Client: This site mixes exposed tryptophans, phenylalanines and methionines with many aspartates. How does a binder cover the greasy side chains while accommodating acids that prefer water? The target is a DUF4240 domain-containing protein from an unclassified Streptomyces.

Target sequence: MDTDTFWHLVDTARATDAPLHEALSDLLAAGGTEKILAFHDRFDRLDTAIGRWDIWAAAYLIGGGCSDDRFMDFKAGLIALGQAWYKRAAHCPDSLAEHPDIRHALATGIEEAVFYEEMGYVAPALYGRITGDEDGFYPALDHYRAQHGETDGPSHDMGEDFDFDDAQEMHRRLPHLAALYLKGMQQ

Starting nanobody: EVQLVESGGRLVRTGGSLRLSCAASGRTDDVSLIGWFRQAPGKEREVVAAIWPRLRLIWHADFVKGRFTISRDNAKNTVYLQMNSLKPEDTAVYYCAANDGFRLKPSEFTYWGQGTQVTVSS

Predicted complex (target, then binder):
Amino acid sequence: MDTDTFWHLVDTARATDAPLHEALSDLLAAGGTEKILAFHDRFDRLDTAIGRWDIWAAAYLIGGGCSDDRFMDFKAGLIALGQAWYKRAAHCPDSLAEHPDIRHALATGIEEAVFYEEMGYVAPALYGRITGDEDGFYPALDHYRAQHGETDGPSHDMGEDFDFDDAQEMHRRLPHLAALYLKGMQQ
Amino acid sequence: EVQLVESGGRLVRTGGSLRLSCAASGRTDDVSLIGWFRQAPGKEREVVAAIWPRLRLIWHADFVKGRFTISRDNAKNTVYLQMNSLKPEDTAVYYCAANDGFRLKPSEFTYWGQGTQVTVSS
């Protein structure tokens, strides 16, 4: 699935009143298993492209810590924000400090912004419902990739690692997010 | 509990190639991160490469980029380190290690293999 088609699906689903993962599932169901696999192949490529230390540090600040499982949900959540914010965050993760969801989450204290587990499972869950074979999704995805002559691409450069518990590093690397989430911490 | 067994270390010539293997067993579902470390005599243990299997992310230290490649066999629960263009400076004991966190700091790794010796002769 090309990038423009992928983002058109996401942006179309975002324009509905339904939860995004449900709206995407409905849009993909009409296209059959080939479209589901093509969608997830692009999803994985966009996910890999934001697999960086600075993105993980942003997730760490927003989430009050961030395991690998939660980082999966954070990256899925960045894709769920739509093309415009995905590109902004991929360029500069500190720009998330300006996102309305971040401001709302800080004002209310009720929900974490960005993290979106169900977004990561749209394609495998839908594939399982249509085919009756949940375990068949990843083998089918591997076959799809082999047929389309695309590789997973080269090793992703995660950038420079740094200590997410070092407040000075977090303020230096992510000044606006750190100001919001490390407020009141002096060390 | 997780058990890690390294294999494949041997003597090779400068410019040669070698593949190390790390077989994982036990409660591997608790493992978030598998890394390769090395320790030369009189030096501190240093991270060489790492993989986060669930994230499908890999990382390599700058001093091995373009020469070493970490990979995983999905079917065998085995992590590899392909080492190309070997230099005498790569002579060390190589350790496989596992962590349920995400940091590359050696002190945060819970499970360690026994190590495998790599020697690069001029």
């Amino acid at each position: 699935m090309d990038t423009d088609t992928f983002w058109h699906l996401v942006d179309t689903a975002r324009a509905t009143d339904a939860p995004l993962h449900e709206a995407l599932s409905d849009l993909l169901a009409a296209g059959g298993t080939e479209k589901i696999l093509a969608f997830h192949d692009r999803f994985d490529r966009l996910d890999t492209a934001i697999g960086r230390w600075d993105i993980w540090a942003a997730a760490y600040l927003i989430g009050g810590g961030c395991s690998d499982d939660r980082f999966m949900d954070f990256k899925a959540g960045l894709i769920a924000l739509g093309q415009a914010w995905y590109k902004r965050a991929a360029h500069c993760p500190d720009s998330l400090a300006e996102h309305p969801d971040i401001r709302h989450a800080l004002a209310t204290g009720i929900e974490e912004a960005v993290f979106y587990e169900e977004m990561g499972y749209v394609a495998p869950a839908l594939y399982g419902r249509i085919t009756g074979d949940e375990d068949g999704f990843y083998p089918a995805l591997d076959h799809y990739r082999a047929q389309h002559g695309e590789t997973d691409g080269p090793s992703h450069d995660m950038g420079e690692d740094f200590d997410f518990d070092d407040a000075q590093e977090m303020h230096r690397r992510l000044p606006h997010l750190a100001a919001l989430y490390l407020k009141g911490m002096q060390q | 509990e997780v058990q890690l067994v390294e294999s494949g270390g041997r003597l090779v010539r400068t410019g040669g190639s070698l593949r190390l293997s790390c077989a994982a067993s036990g409660r591997t579902d608790d493992v978030s991160l598998i890394g390769w470390f090395r320790q030369a005599p009189g030096k501190e243990r240093e991270v060489v490469a790492a993989i986060w299997p669930r994230l499908r992310l890999i990382w390599h230290a700058d001093f091995v980029k373009g020469r070493f490649t970490i990979s995983r066999d999905n079917a065998k629960n085995t992590v590899y380190l392909q080492m190309n263009s070997l230099k005498p400076e790569d002579t060390a004991v190589y350790y496989c290690a596992a962590n349920d966190g995400f940091r590359l700091k050696p002190s945060e790794f819970t499970y360690w293999g026994q190590g495998t010796q790599v020697t690069v002769s001029s």

Consultant: The starting nanobody meets it mainly with its CDR2 and CDR3 loops, using both hydrophobic and basic side chains. All structures and binding outcomes here are computed, not measured. Numbering runs sequentially along each chain, without an antibody scheme, and each trial is compared with the incumbent, the best design so far.

Client: The first trial is L57M+I58L in CDR2. L57 rests on target G51 and M158, while I58 only grazes target S155, H156 and M158. What happens?

Consultant: Predicted binding is about the same, so the incumbent stays. M57 keeps its partners and also reaches target W56 and F71, while L58 meets target H156. Extra contacts need not mean extra benefit.

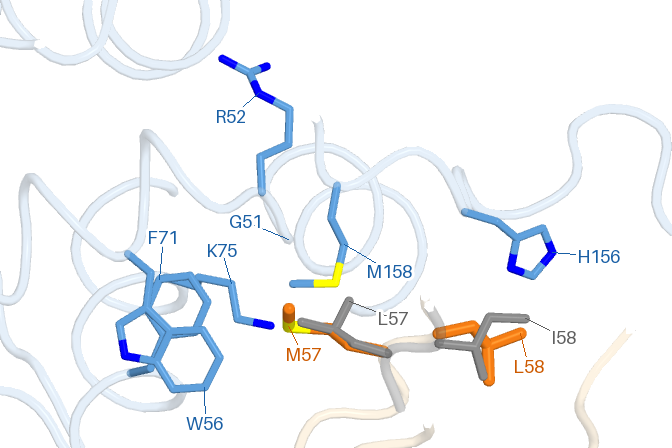
L57M+I58L, with old side chains gray, new ones orange, and target residues including G51, W56, H156 and M158 blue. Here and below, any dashes link polar atoms that lie close in one sampled model; the discussion ignores those that don't recur across predictions.

Client: What about W52Y+R54K+L57S+L104F? W52 touches target W53, W56 and M158, R54 pairs with target D69, L57 covers target G51 and M158, and L104 touches target W53.

Consultant: That gives a large predicted loss. Y52 keeps its partners, K54 adds target D68 and F104 adds target D161, but S57 leaves target G51 and binder W59 leaves target M158. Reduced hydrophobic cover may be responsible, though no mutation is isolated.

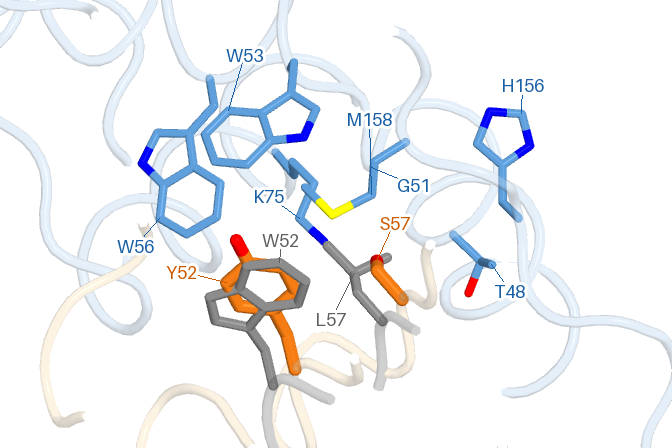
L57S and W52Y beside target G51, W53, W56 and M158.

Client: And W52M+L55W+W59I+F102Y? W52 lies against both target tryptophans, L55 against target W56, D68, F71 and M72, W59 against target M158, and F102 against target W56, Y60 and F164.

Consultant: The modelled interaction gets much weaker. On the target, M52 retains only W56, W55 loses W56 and F71, and Y102 loses Y60 and F164. New backbone hydrogen bonds to target H156 apparently cannot replace that aromatic packing.

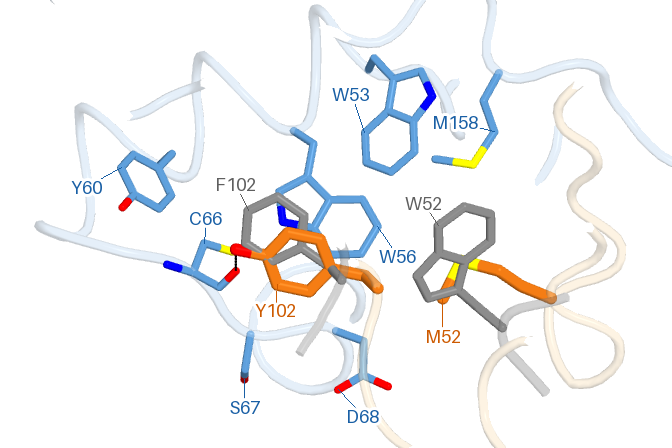
F102Y and W52M near target W53, W56, Y60 and M158.

Client: How does R54L+L55I+I58L+L104T fare? It involves R54's salt bridge to target D69, L55's seat by target F71, I58's glancing contacts and L104's contact with target W53.

Consultant: It is predicted to bind far more weakly. No reliable bound arrangement emerges, so contacts cannot explain the result.

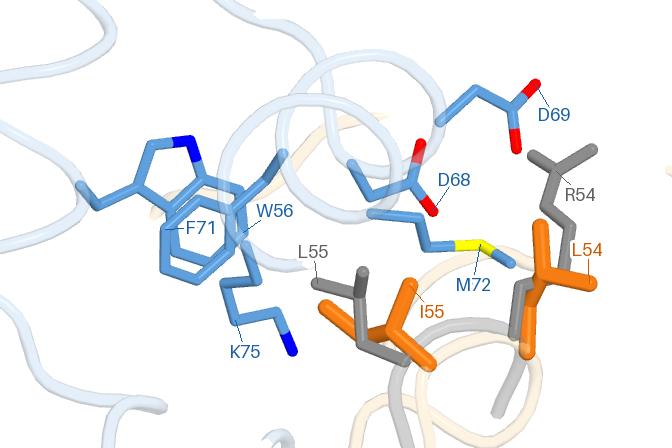
L55I and R54L with target W56, D68, D69 and F71.

Client: Consider L55V+L57Q. These leucines cover target W56, D68, F71 and M72, and target G51 and M158, respectively.

Consultant: The predicted loss is large, and the binder's placement is uncertain. Shortening one leucine and making the other polar plausibly undermines the hydrophobic patch.

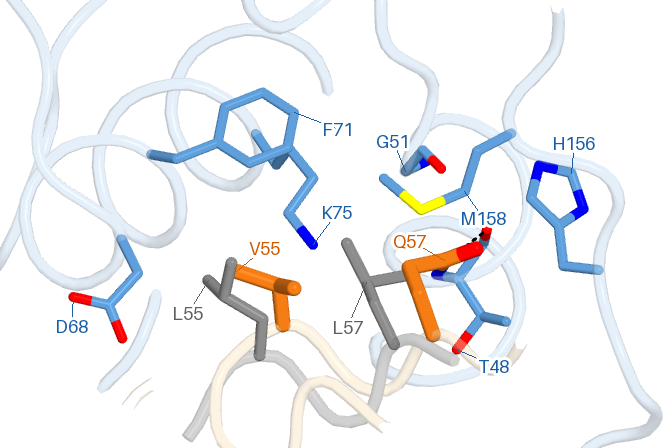
L55V+L57Q with target G51, D68, F71 and M158.

Client: What does L55I do alone, in that same spot against target W56, D68, F71 and M72?

Consultant: The modelled interaction gets weaker. I55 misses target F71, and binder S32 loses its hydrogen bond to target D68. Isoleucine matches leucine in size but branches nearer the backbone, so shape probably matters here.

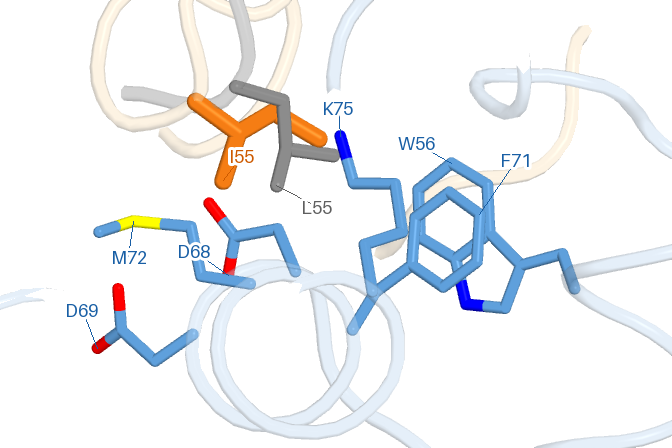
L55I among target W56, D68, F71 and M72.

Client: In CDR3, F102 touches target W56, Y60 and F164, while R103 hydrogen-bonds to target Y60 and pairs with target D165. What comes of F102S+R103Y?

Consultant: A large predicted loss follows. S102 touches only target W56, and Y103 leans on target F164. Removing an aromatic ring and a salt bridge could both contribute.

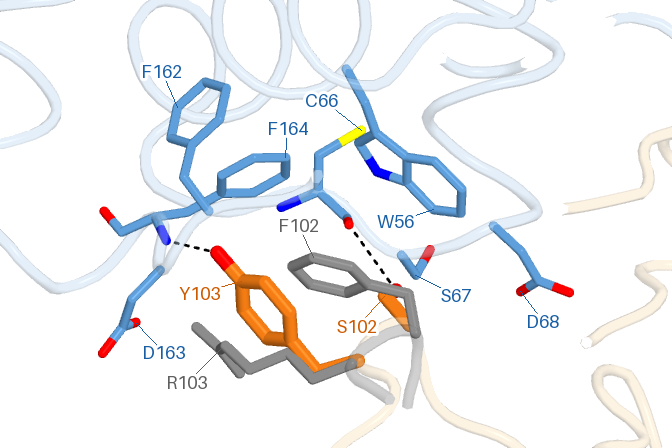
F102S+R103Y near target W56, F162, D163 and F164.

Client: Next is L55W+L104M. L55 sits among target W56, D68, F71 and M72, and L104 touches target W53.

Consultant: This design is predicted to bind much more weakly. M104 keeps target W53 and adds D161, but W55 again loses target W56 and F71, and binder W52 and W59 also shed contacts. Tryptophan may be too bulky at 55, displacing its neighbours.

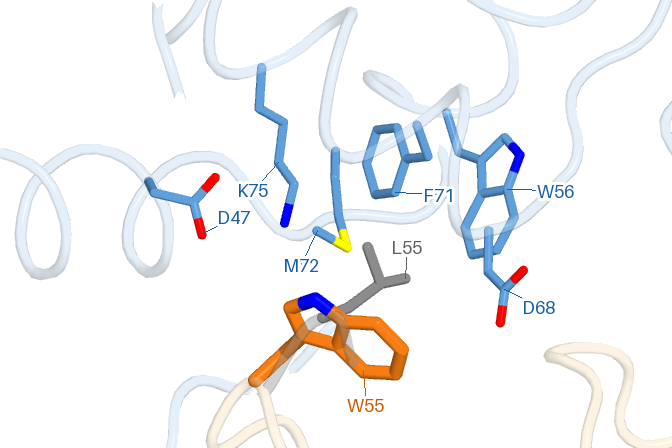
L55W beside target W56, D68, F71 and M72.

Client: And S32H+I58T? S32, in CDR1, hydrogen-bonds to target D68, and I58 skims the target loop around H156.

Consultant: That is a predicted gain, and the pair enters the incumbent. H32 keeps the hydrogen bond and also presses against target D68, while T58 remains peripheral. The added packing or a more polar surface at 58 might help, but the two cannot be separated.

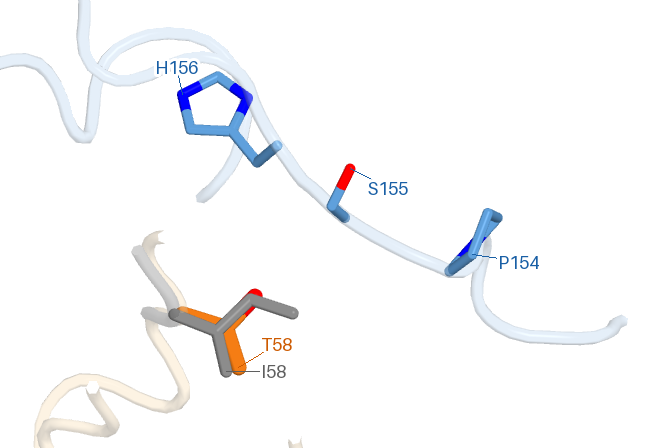
I58T next to target P154, S155 and H156.

Client: What about F102Y alone, where the phenylalanine meets target W56, Y60 and F164?

Consultant: It is predicted to bind more weakly. Y102 keeps target W56 but trades Y60 and F164 for target C66, S67 and D68, hydrogen-bonding to the C66 backbone. Satisfying the hydroxyl seems to draw the ring from its aromatic partners in this setting.

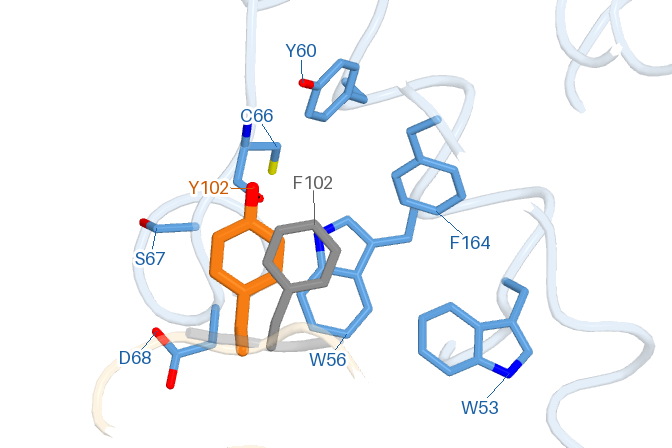
F102Y among target W56, Y60, C66 and F164.

Client: Then comes H32S+R54H+F102Y+K105R. H32 bonds to target D68, R54 and K105 pair with target D69 and D163 respectively, and F102 touches target W56, Y60 and F164.

Consultant: The modelled interaction gets stronger, making this the incumbent. Y102 now stays against target W56 and F164, hydrogen-bonding to the F164 backbone and, through its own backbone, to target W53. H54 hydrogen-bonds to target D68, which S32 also touches. R105 has no lasting partner, and binder R103 switches from target D165 to D161. Tyrosine's value may depend on its surroundings, though no single mutation can take the credit.

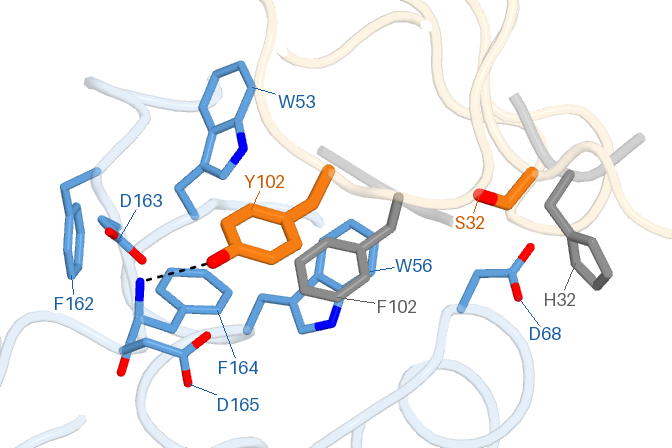
F102Y and H32S with target W53, W56, D68 and F164.

Client: How about L57H+R103G? L57 covers target G51 and M158, while R103 pairs with target D161 and lies along F162 and D163.

Consultant: The result is a large predicted loss. H57 adds target T48 and a hydrogen bond to target K75, but G103 hardly reaches target D161. Losing arginine's hold on this acidic loop is a likely cause, perhaps alongside polarity at 57.

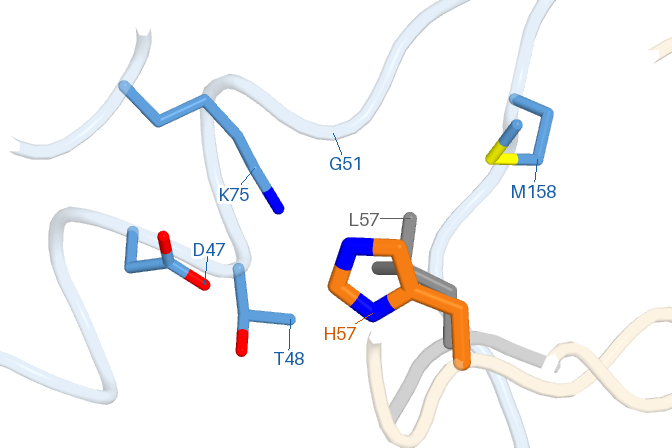
L57H near target T48, G51, K75 and M158.

Client: Take W52Y+H54R+L57S+Y102F. W52 touches target W53, W56 and M158, H54 bonds to target D68, L57 covers target G51 and M158, and Y102 bonds to target W53 and F164.

Consultant: The modelled interaction gets far weaker, although R54 forms salt bridges with target D68 and D69. Y52 keeps its partners, S57 leaves target G51, and F102 lacks the tyrosine's hydrogen bonds. Added charge pairs seemingly fail to offset those losses.

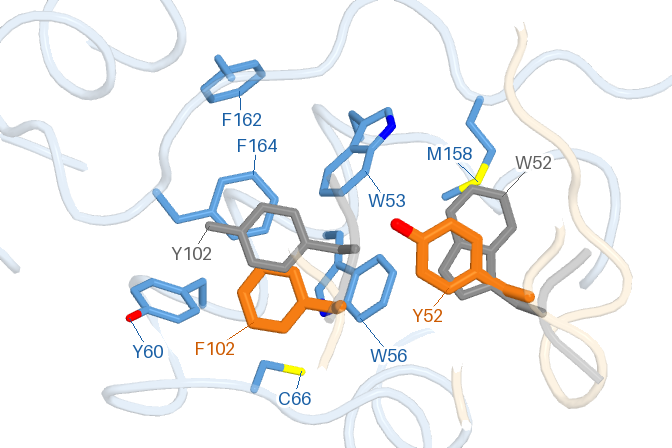
Y102F and W52Y beside target W53, W56, M158 and F164.

Client: What of W52F alone, against target W53, W56 and M158?

Consultant: It is predicted to bind more tightly and becomes the incumbent. F52 has the same partners, and binder L55 loses target M72, so the contacts offer no clear explanation. A smaller ring with no polar group may simply fit better.

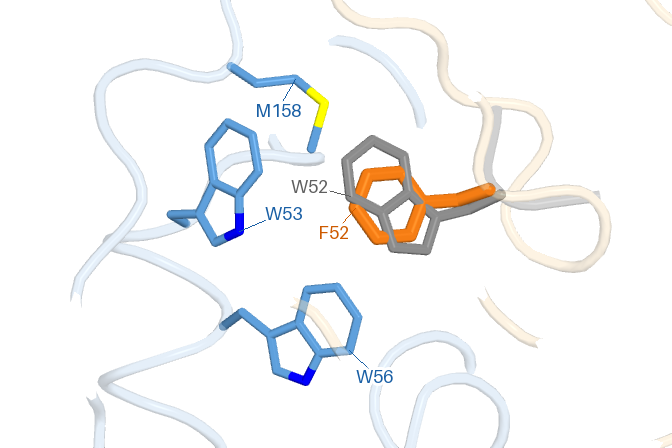
W52F against target W53, W56 and M158.

Client: Binder W59 now rests on target W53. What does W59H do?

Consultant: It brings a large predicted loss. H59 still touches target W53, hydrogen-bonds to it and reaches target D161, but binder Y102 loses its backbone bond to that tryptophan. The broad indole probably provides support that a small polar ring cannot.

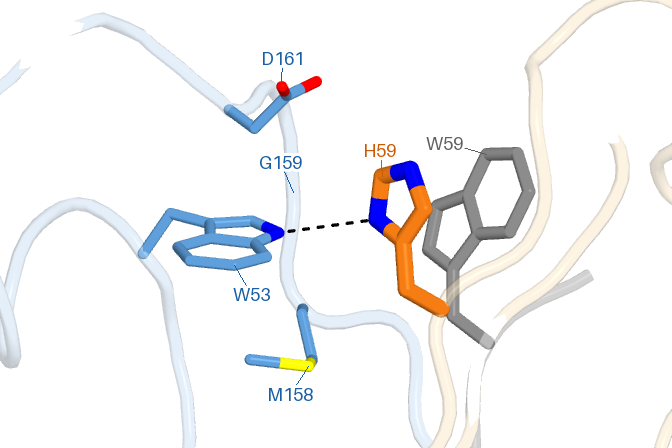
W59H near target W53, M158, G159 and D161.

Client: And S32Y+L57S+Y102F+S107D? S32 touches target D68, L57 covers target T48, G51 and M158, Y102 engages target W53, W56 and F164, and S107 has no stable partner.

Consultant: This combination is predicted to bind far more weakly, with no dependable structure to interpret. It shares L57S with other losing combinations, which is suggestive but not proof.

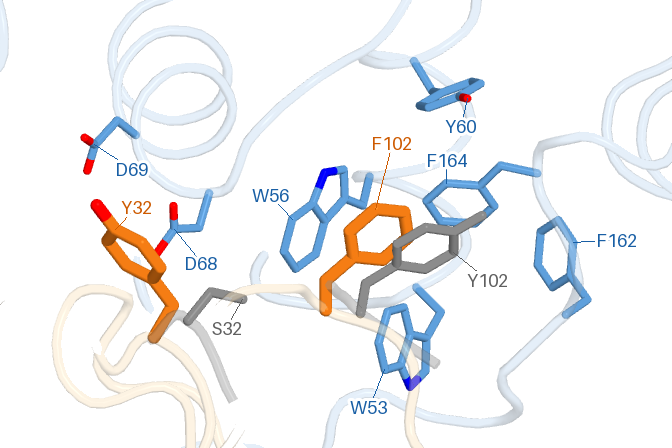
Y102F and S32Y with target W53, W56, D68 and F164.

Client: Binder R56 sits near target R145, another positive charge. Does R56K matter?

Consultant: The modelled interaction is essentially unchanged, and the incumbent stays. K56 only brushes target Y138, suggesting that neither basic side chain contributes much here.

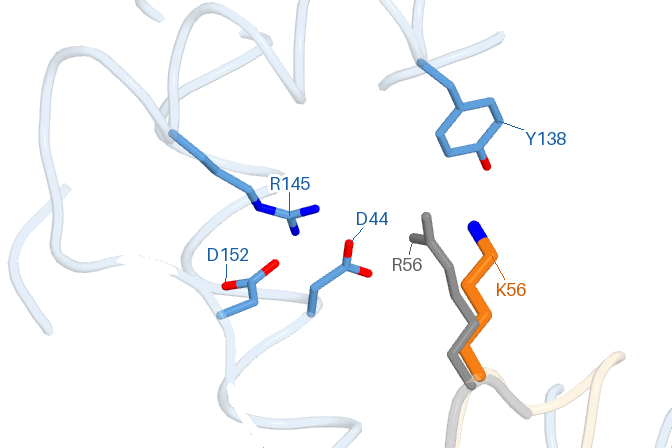
R56K with target D44, Y138, R145 and D152.

Client: Which design is best overall?

Consultant: The incumbent carrying W52F+R54H+I58T+F102Y+K105R, with serine restored at 32. It is predicted to bind far more tightly than the start, and its interface is modelled with confidence.

Final sequence: EVQLVESGGRLVRTGGSLRLSCAASGRTDDVSLIGWFRQAPGKEREVVAAIFPHLRLTWHADFVKGRFTISRDNAKNTVYLQMNSLKPEDTAVYYCAANDGYRLRPSEFTYWGQGTQVTVSS

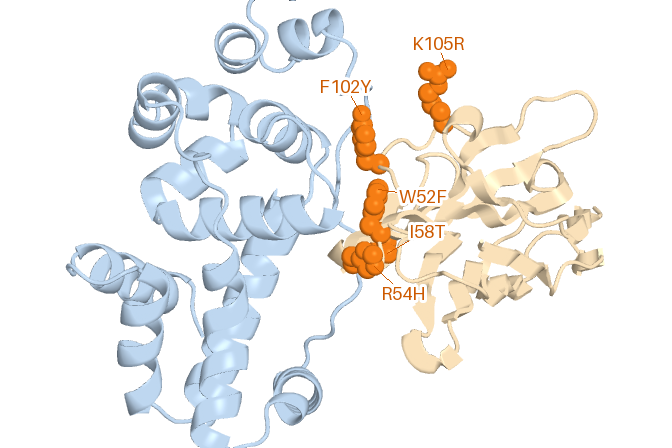
The whole final complex, with the target pale blue, the binder pale orange and side chains that differ from the start as orange spheres.

Client: So what does this target want from a binder?

Consultant: The predictions favor a closely fitted hydrophobic CDR2 over target W53, W56, F71 and M158. Single mutations support phenylalanine over tryptophan at binder position 52, leucine over isoleucine at 55, and tryptophan over histidine at 59. Position 57 appears to suit leucine or methionine.

Around that core, they favor an aromatic ring at 102 that stays against target W56 and F164, arginine at 103 along the acidic loop, and a hydrogen-bond partner for target D68, such as H54. These preferences rest mostly on combined mutations, and tyrosine at 102 is favored only in company. Positions 56 and 58 seem more forgiving.

The predictions argue against bulky or beta-branched residues at 55, polar ones at 57, and shrinking 59, 102 or 103. New hydrogen bonds and salt bridges are not expected to make up for disturbed hydrophobic packing.